# Mutating a nanobody against a CAP-Gly domain-containing protein

The target, a CAP-Gly domain-containing protein from Spiruromorpha: MIQASNEGELISKRDIGKKVIVGRVGSGTLMYVGPVEGKTGIFCGIELDRPEGKHDGTYQGIAYFHCAPQHGIFAPSYKVELLQQVPISVKREESSKKFYN

The starting nanobody, numbered sequentially along its chain: QVQLVESGGGVVQPGRSLRLSCAASGSISSFQRMGWYRQAPGKQRELVASIFIASDITNYADSVKGRFTISRDNSKNTMYLQMNSLKPEDTAVYYCYAFRILGAVAGRINGKTYWGQGTQVTVSS

Computed backbone of the complex, before any changes:
């Protein structure tokens, strides 16, 4: 039982660019975190990997981000989870030991 | 006002490599994001790879992970896509794109997307 609510509340603008899963919809890239006109609460704008979204990053005349048509979706932040990927430059270098005689 | 020009496409055998370039007519450091889409005949355009310019965070479609690498050279205003271990299903027109925020008007973000004309990549056995 740990901190299920923490996962939904941890997404912030500094996560823009990271891979995410949108529940029941699919995976994509986090493109925007913030308010969306006409909606209540904080939303994530996502560029989905597949064309299963609703827009191209422009919603009701405002360009929040860009993606190909039908790749864009806004979801409430609590429906979005970060994929646990660490940039390759982080701490991968141990023990590639070479054996010499 | 910004123009993007792709190059490096061609016809290659499966398993070979190609490197695509996308030269911008202005500084790429002003973009928020650049990347590559591709479109095969009869299919919808799909994202291949992207890079967030300020952070260097990169993203790849599952179908190309481990084989393709996106990179950039700010001094040449050029973005690259190194494509290794090419497969017939990689055959497509590849388009570079870039997104730039033009400003915030009345507290709203407003951006613009730029596209190249595309370069053909054909992987034939």
């Amino acid at each position: 039982m740990i901190q299920a609510s923490n996962e939904g509340e941890l997404i912030s603008k500094r996560d823009i660019g990271k891979k995410v899963i949108v529940g029941r919809v699919g995976s994509g890239t986090l493109m925007y975190v913030g308010p969306v006109e006409g909606k209540t609460g904080i939303f994530c704008g996502i560029e989905l990997d597949r064309p299963e979204g609703k827009h191209d990053g422009t919603y009701q005349g405002i360009a929040y981000f860009h993606c190909a048509p039908q790749h864009g979706i806004f979801a409430p932040s609590y429906k979005v989870e970060l994929l646990q990927q660490v940039p390759i430059s982080v701490k991968r270098e141990e023990s590639s030991k070479k054996f010499y005689n | 006002q910004v123009q993007l020009v792709e190059s490096g496409g061609g016809v290659v055998q499966p398993g070979r490599s190609l490197r695509l370039s996308c030269a911008a007519s202005g500084s790429i450091s002003s973009f928020q994001r650049m990347g590559w889409y591709r479109q095969a005949p009869g299919k919808q355009r799909e994202l291949v790879a992207s890079i967030f310019i300020a952070s260097d965070i990169t993203n790849y479609a599952d179908s190309v992970k481990g084989r393709f690498t996106i990179s950039r050279d700010n001094s040449k205003n050029t973005m690259y896509l190194q494509m290794n271990s090419l497969k017939p299903e990689d055959t497509a027109v590849y388009y570079c794109y870039a997104f730039r925020i033009l400003g915030a008007v009345a507290g709203r973000i407003n951006g613009k997307t730029y596209w190249g004309q595309g370069t053909q990549v054909t992987v034939s056995s």

None of these binders has been made or tested, so all structures and effects on binding are predictions.

## CDR3 beside the target's His66

The first mutant, T113M, has much lower predicted affinity than the starting nanobody, which serves as the parent sequence. The binder's Thr113, in CDR3, rests against the target's His66, but with methionine there the model cannot place the nanobody reliably. A long, flexible side chain may fit poorly where a short, branched one sat.

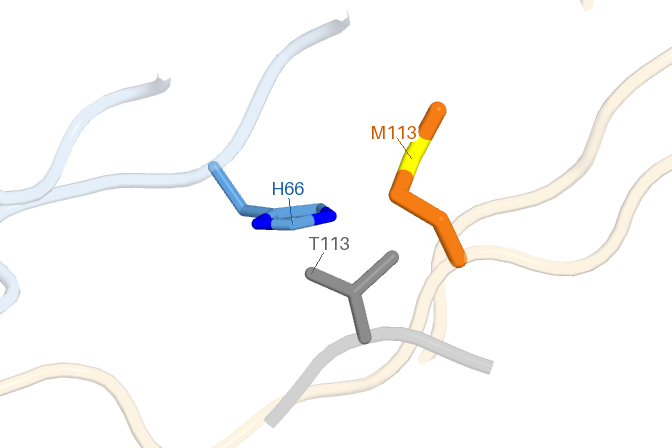
T113M beside the target's His66, with the old side chain in gray, the new one in orange and target residues in blue. In every panel, a dashed line is a polar contact in that particular model; only those that persist from model to model count as bonds in the text.

With G111P+T113F, predicted affinity is again far lower, and no dependable binding mode emerges. In the parent sequence, Gly111 of CDR3 only grazes the target's Ala63. Proline restricts the backbone and removes its amide hydrogen, while phenylalanine puts a bulky ring at the position facing the target's His66. Either mutation could be responsible.

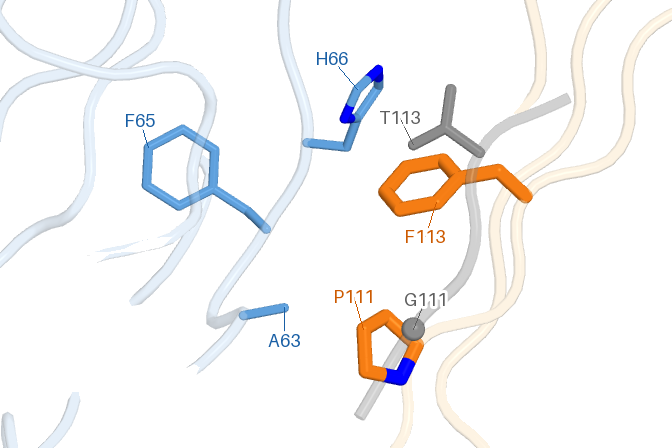
G111P+T113F with the target's Ala63, Phe65 and His66.

## CDR2 and the strand at the target's Gly17

I57T+N59Y+F99Y also lowers predicted affinity sharply. In the parent's CDR2, Ile57 lies against the target's Gly17 and Asn59 hydrogen-bonds to that glycine's backbone, while Phe99 in CDR3 meets the target's Phe65. The mutant shrinks the first side chain, replaces the amide with a large ring and adds a hydroxyl to the phenylalanine. Its placement is uncertain, and the three effects cannot be separated.

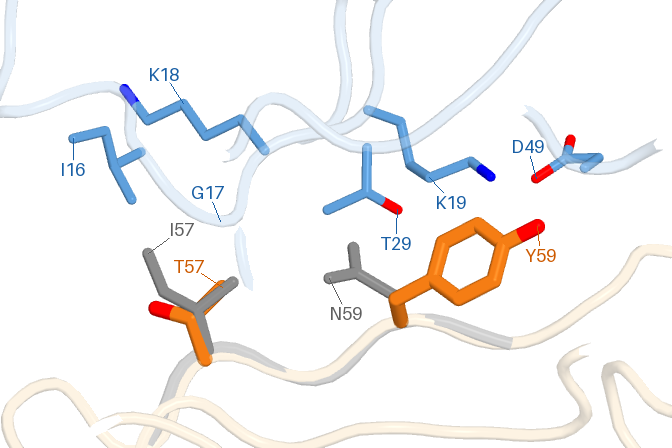
I57T and N59Y, laid onto the parent's pose, near the target's Ile16, Gly17, Lys18 and Thr29.

Predicted affinity is much lower for F52Q+I57W+T113S, which finds no convincing orientation on the target. The binder's Phe52, in CDR2, normally covers the target's Ile16, Gly17, Thr29 and Met31, a largely nonpolar patch that polar glutamine would be expected to suit poorly. However, the added bulk at binder position 57 and the lost methyl group at 113 may also contribute.

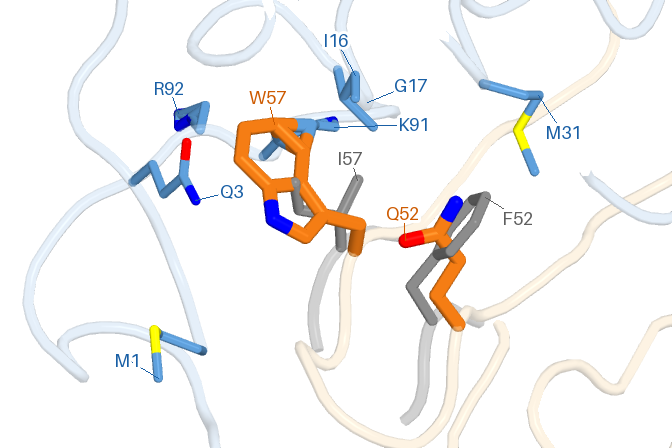
F52Q and I57W, with target residues including Ile16, Gly17 and Met31.

F52M+N59K+G111S likewise brings a large drop in predicted affinity and leaves the complex poorly defined. Methionine keeps binder position 52 hydrophobic but lacks a flat ring to lay over the target. Lysine replaces the amide that bonds to the target's Gly17, and serine adds a side chain near the target's Ala63. No single mutation can be blamed.

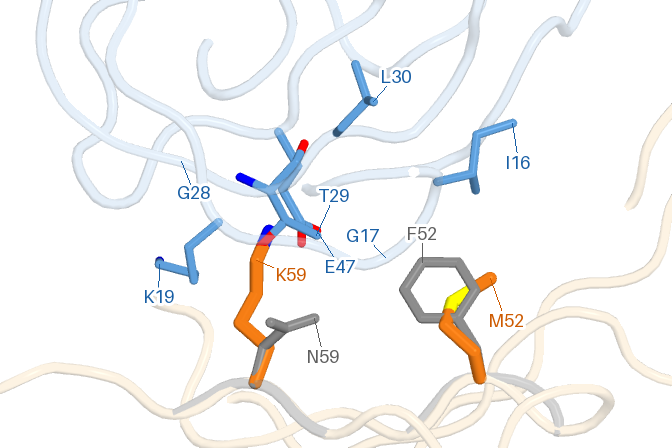
F52M and N59K, laid onto the parent's pose, near the target's Ile16, Gly17, Lys19 and Thr29.

## Charged and aromatic contacts across the interface

R108L alone gives far lower predicted affinity. Arg108, in CDR3, forms a salt bridge with the target's Glu37 and leans on its Ile62, whereas the leucine mutant has no trustworthy pose. Losing the charge is one possible cause, but leucine also differs in reach and shape, so this does not establish that the position must be charged.

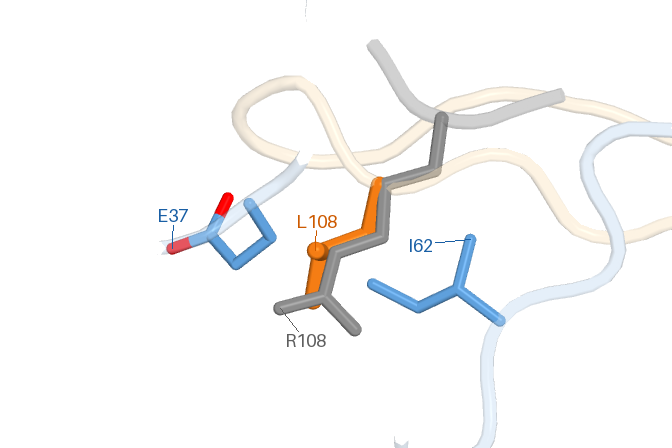
R108L with the target's Glu37 and Ile62.

For F52Y, predicted affinity falls steeply, although the mutation adds only a hydroxyl group. The parent's ring sits across the target's Ile16, Gly17, Thr29 and Met31, and the tyrosine version cannot be docked with any certainty. The patch may have neither room nor a hydrogen-bond partner for the hydroxyl. Even a conservative substitution can be costly in a close-fitting site.

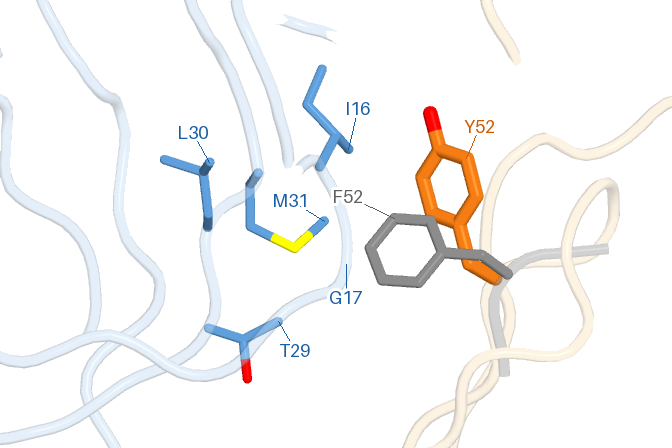
F52Y with the target's Ile16, Gly17, Thr29, Leu30 and Met31.

The mutant Y97S+I109V+G111R has much lower predicted affinity and no settled position on the target. Serine removes the binder's Tyr97 ring from the target's His66. Valine shortens Ile109, which only brushes the target's Tyr32 and Ile62, and arginine puts a long, charged side chain near the target's Ala63. Crowding at the former glycine is plausible, but these CDR3 mutations are not tested individually.

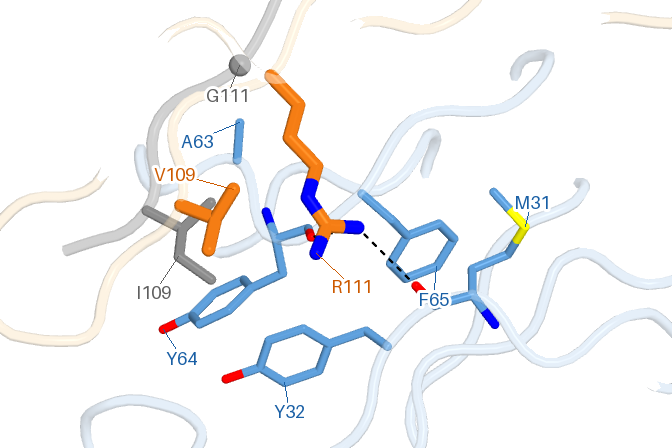
I109V and G111R with the target's Met31, Tyr32, Ala63, Tyr64 and Phe65.

F99L makes predicted affinity far lower on its own. The contact between the binder's Phe99 and the target's Phe65 gives way to a complex that the model cannot resolve. Since leucine is also hydrophobic, the site probably depends on the size and flat face of the ring. The parent sequence is still the starting nanobody.

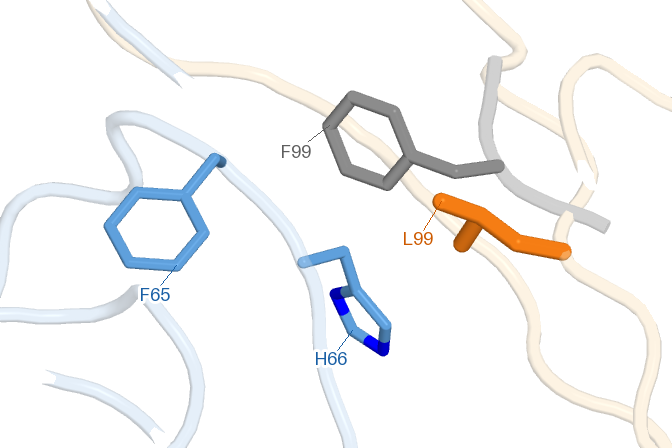
F99L with the target's Phe65 and His66.

## The target loop from Ala63 to His66

With T113V, predicted affinity is higher, and this mutant becomes the parent sequence. Valine lies against the target's His66 as threonine did, with nearly the same shape but a methyl in place of the hydroxyl. The contact thus seems to favor a compact nonpolar group, consistent with the poor result for the longer methionine. The gain comes even though the binder's Asn59 loses its hydrogen bond to the backbone of the target's Gly17.

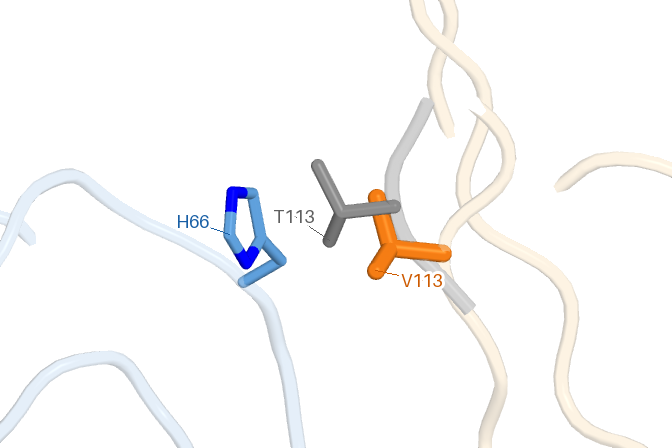
T113V beside the target's His66.

N59S+F99I+V113S has far lower predicted affinity than this new parent, and its binding mode is unclear. The binder's Asn59 now only skims the target's Gly17 and Thr29, whereas Phe99 extends along the target's Ala63, Tyr64, Phe65 and His66. Isoleucine removes that ring, as leucine did, and serine strips away valine's nonpolar contact with the target's His66. The two CDR3 mutations are the likelier causes.

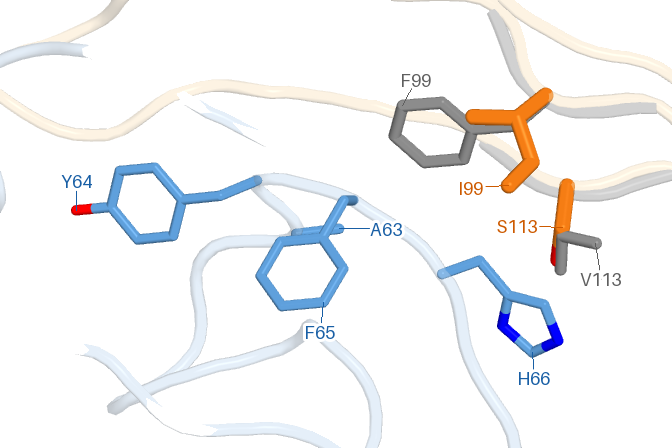
F99I and V113S, laid onto the parent's pose, with the target's Ala63, Tyr64, Phe65 and His66.

## The flanks near the target's Gly17 and Glu37

I57W lowers predicted affinity. Tryptophan keeps isoleucine's contact with the target's Gly17 and also reaches its Lys18, but elsewhere the binder's Arg108 loses contact with the target's Ile62. The larger ring may shift how the nanobody sits, so that a local addition has a cost across the interface.

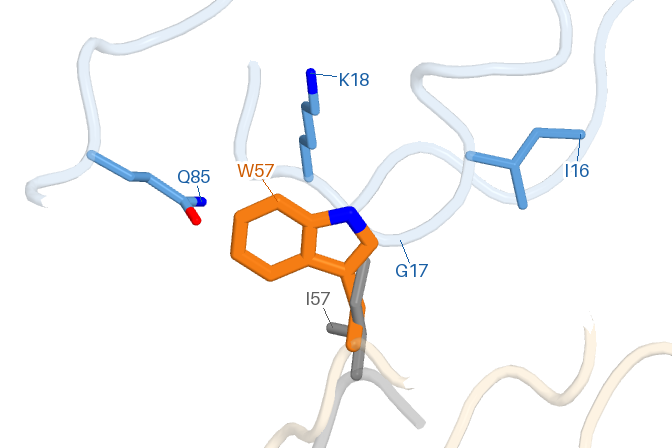
I57W with target residues including Ile16, Gly17 and Lys18.

N110Q leaves predicted affinity essentially unchanged and is not carried forward. Asn110, in CDR3, makes only glancing contact with the target's Ala63, and the longer glutamine finds no consistent partner. This side chain seems to contribute little.

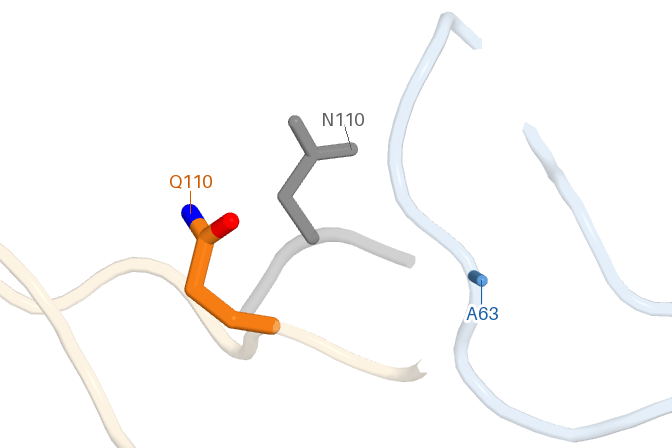
N110Q near the target's Ala63.

Predicted affinity is lower for I57K+R108Y. The lysine touches the target's Gly17 and Lys18, bringing like charges near each other. The tyrosine gives up arginine's salt bridge to the target's Glu37 but spreads over Pro35, Val36, Glu37, Ile62 and Tyr64, and the binder's Asn110 gains a hydrogen bond to the backbone of the target's Ala63. Charge repulsion or the missing salt bridge could outweigh these new contacts, but the pair does not reveal which.

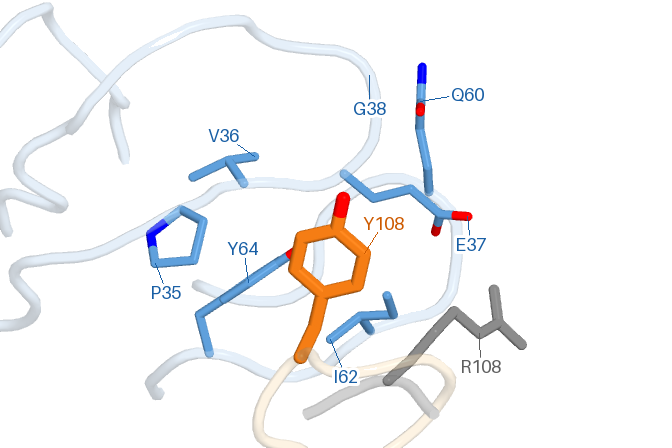
R108Y with target residues including Pro35, Val36, Glu37, Ile62 and Tyr64.

For N59S alone, predicted affinity is about the same, and the parent sequence stays as it is. The binder's Asn59 is only marginally in touch with the target's Gly17 and Thr29, and serine makes no lasting contact. This supports the inference that the CDR3 mutations caused the loss in N59S+F99I+V113S.

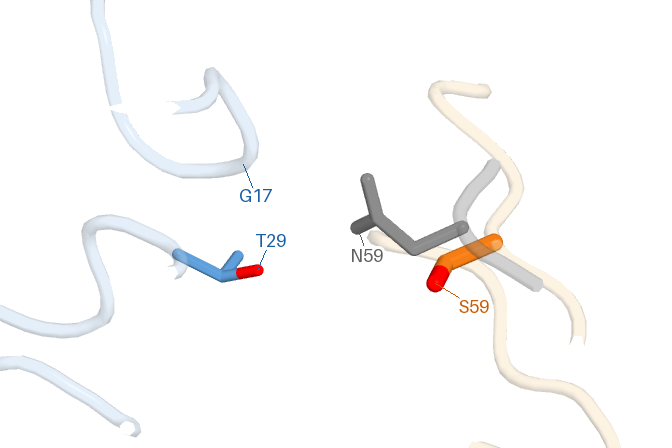
N59S near the target's Gly17 and Thr29.

F52K+R108K sends predicted affinity far lower, with no reliable model of the complex. Lysine at binder position 108 keeps the positive charge that pairs with the target's Glu37. At position 52, it replaces the ring over the target's Ile16, Gly17, Thr29 and Met31 with a charged, flexible chain. That mutation is the stronger suspect, given how poorly the other Phe52 mutants fare.

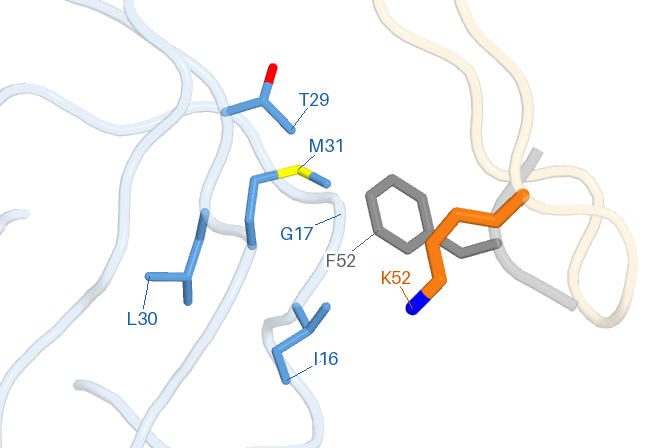
F52K with the target's Ile16, Gly17, Thr29, Leu30 and Met31.

## CDR3 facing the target's Tyr32 and Tyr64

Y97N+R108K+I109F has much higher predicted affinity and becomes the parent sequence. The binder's Ile109 rested on the target's Tyr32, and Phe109 engages both Tyr32 and Tyr64. Lys108 keeps the salt bridge to the target's Glu37, though not the contact with Ile62, while Asn97 largely withdraws from the target's His66.

Broader packing against the target's tyrosines may explain the gain, but no mutation can be credited individually. The result does show that the binder's Tyr97 ring is dispensable in this combination, and that Lys108 can be accommodated.

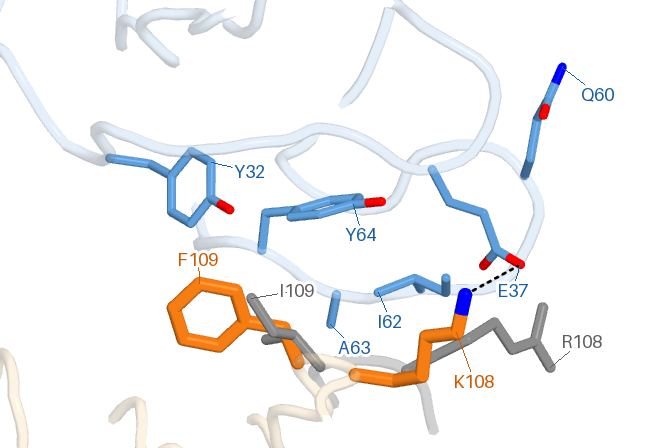
R108K and I109F with target residues including Tyr32, Glu37, Ile62 and Tyr64.

With K108I+F109P, predicted affinity is higher again, and both mutations are kept. Ile108 trades the salt bridge for packing against the target's Pro35, Val36, Glu37, Ile62 and Tyr64. Pro109 still meets the target's Tyr32 and Tyr64. Proline often stacks well against aromatic rings, and it may also stiffen CDR3.

A charge at binder position 108 is therefore not required here. Yet leucine fared very poorly in the starting nanobody, and tyrosine reached the same target residues in a mutant with lower predicted affinity. Side-chain shape or the accompanying mutations may make the difference, which the contacts alone do not explain.

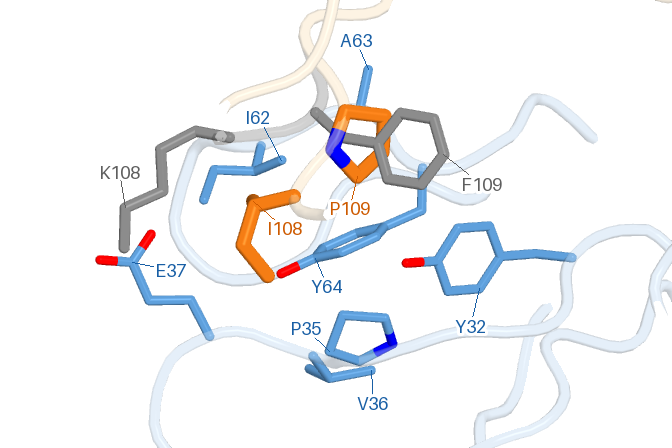
K108I+F109P with target residues including Tyr32, Pro35, Val36, Glu37, Ile62 and Tyr64.

## The whole interface

The last mutant is the best design overall, with a confidently modelled interface and far higher predicted affinity than the start. It carries Y97N+R108I+I109P+T113V, all in CDR3.

Its sequence: QVQLVESGGGVVQPGRSLRLSCAASGSISSFQRMGWYRQAPGKQRELVASIFIASDITNYADSVKGRFTISRDNSKNTMYLQMNSLKPEDTAVYYCNAFRILGAVAGIPNGKVYWGQGTQVTVSS

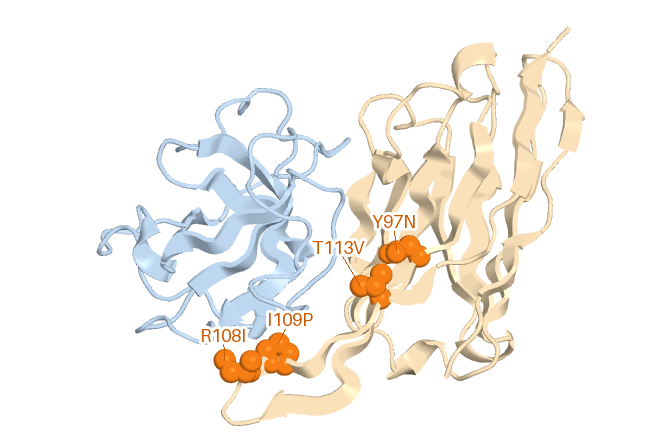
The final complex, with the target in pale blue, the binder in pale orange and side chains that differ from the start as orange spheres.

For this target, the predictions favor phenylalanine at binder position 52, over the target's Ile16, Gly17, Thr29 and Met31, and at position 99, along the target loop from Ala63 to His66. Every mutant that replaces either ring has far lower predicted affinity, although only F52Y and F99L are tested alone. Beside the target's His66, they favor a small, branched, nonpolar residue at binder position 113, with valine preferred to threonine and methionine best avoided.

The binder's Ile108 and Pro109 are favored as a pair, covering the surface formed by the target's Tyr32, Pro35 to Glu37, Ile62 and Tyr64. Gly111 is worth keeping, since it makes a backbone-to-backbone hydrogen bond with the target's Ala63 in the final model, though its replacements are only tested in combination. At binder position 57, the predictions favor isoleucine over bulky tryptophan, and lysine is doubtful so near the target's Lys18. Positions 59 and 110 tolerate the modest polar swaps tried, and position 97 need not be aromatic.

Other binder contacts are never mutated, so their importance is untested. Arg33 lies against the target's Met31, forms a salt bridge with Glu47 and hydrogen-bonds to the backbone of His66, while the framework's Tyr37 and Trp115 rest on the target's Ala68 and His66, respectively. Around these, the predictions favor closely fitted nonpolar side chains, with no assurance that extra bulk or extra contacts will help.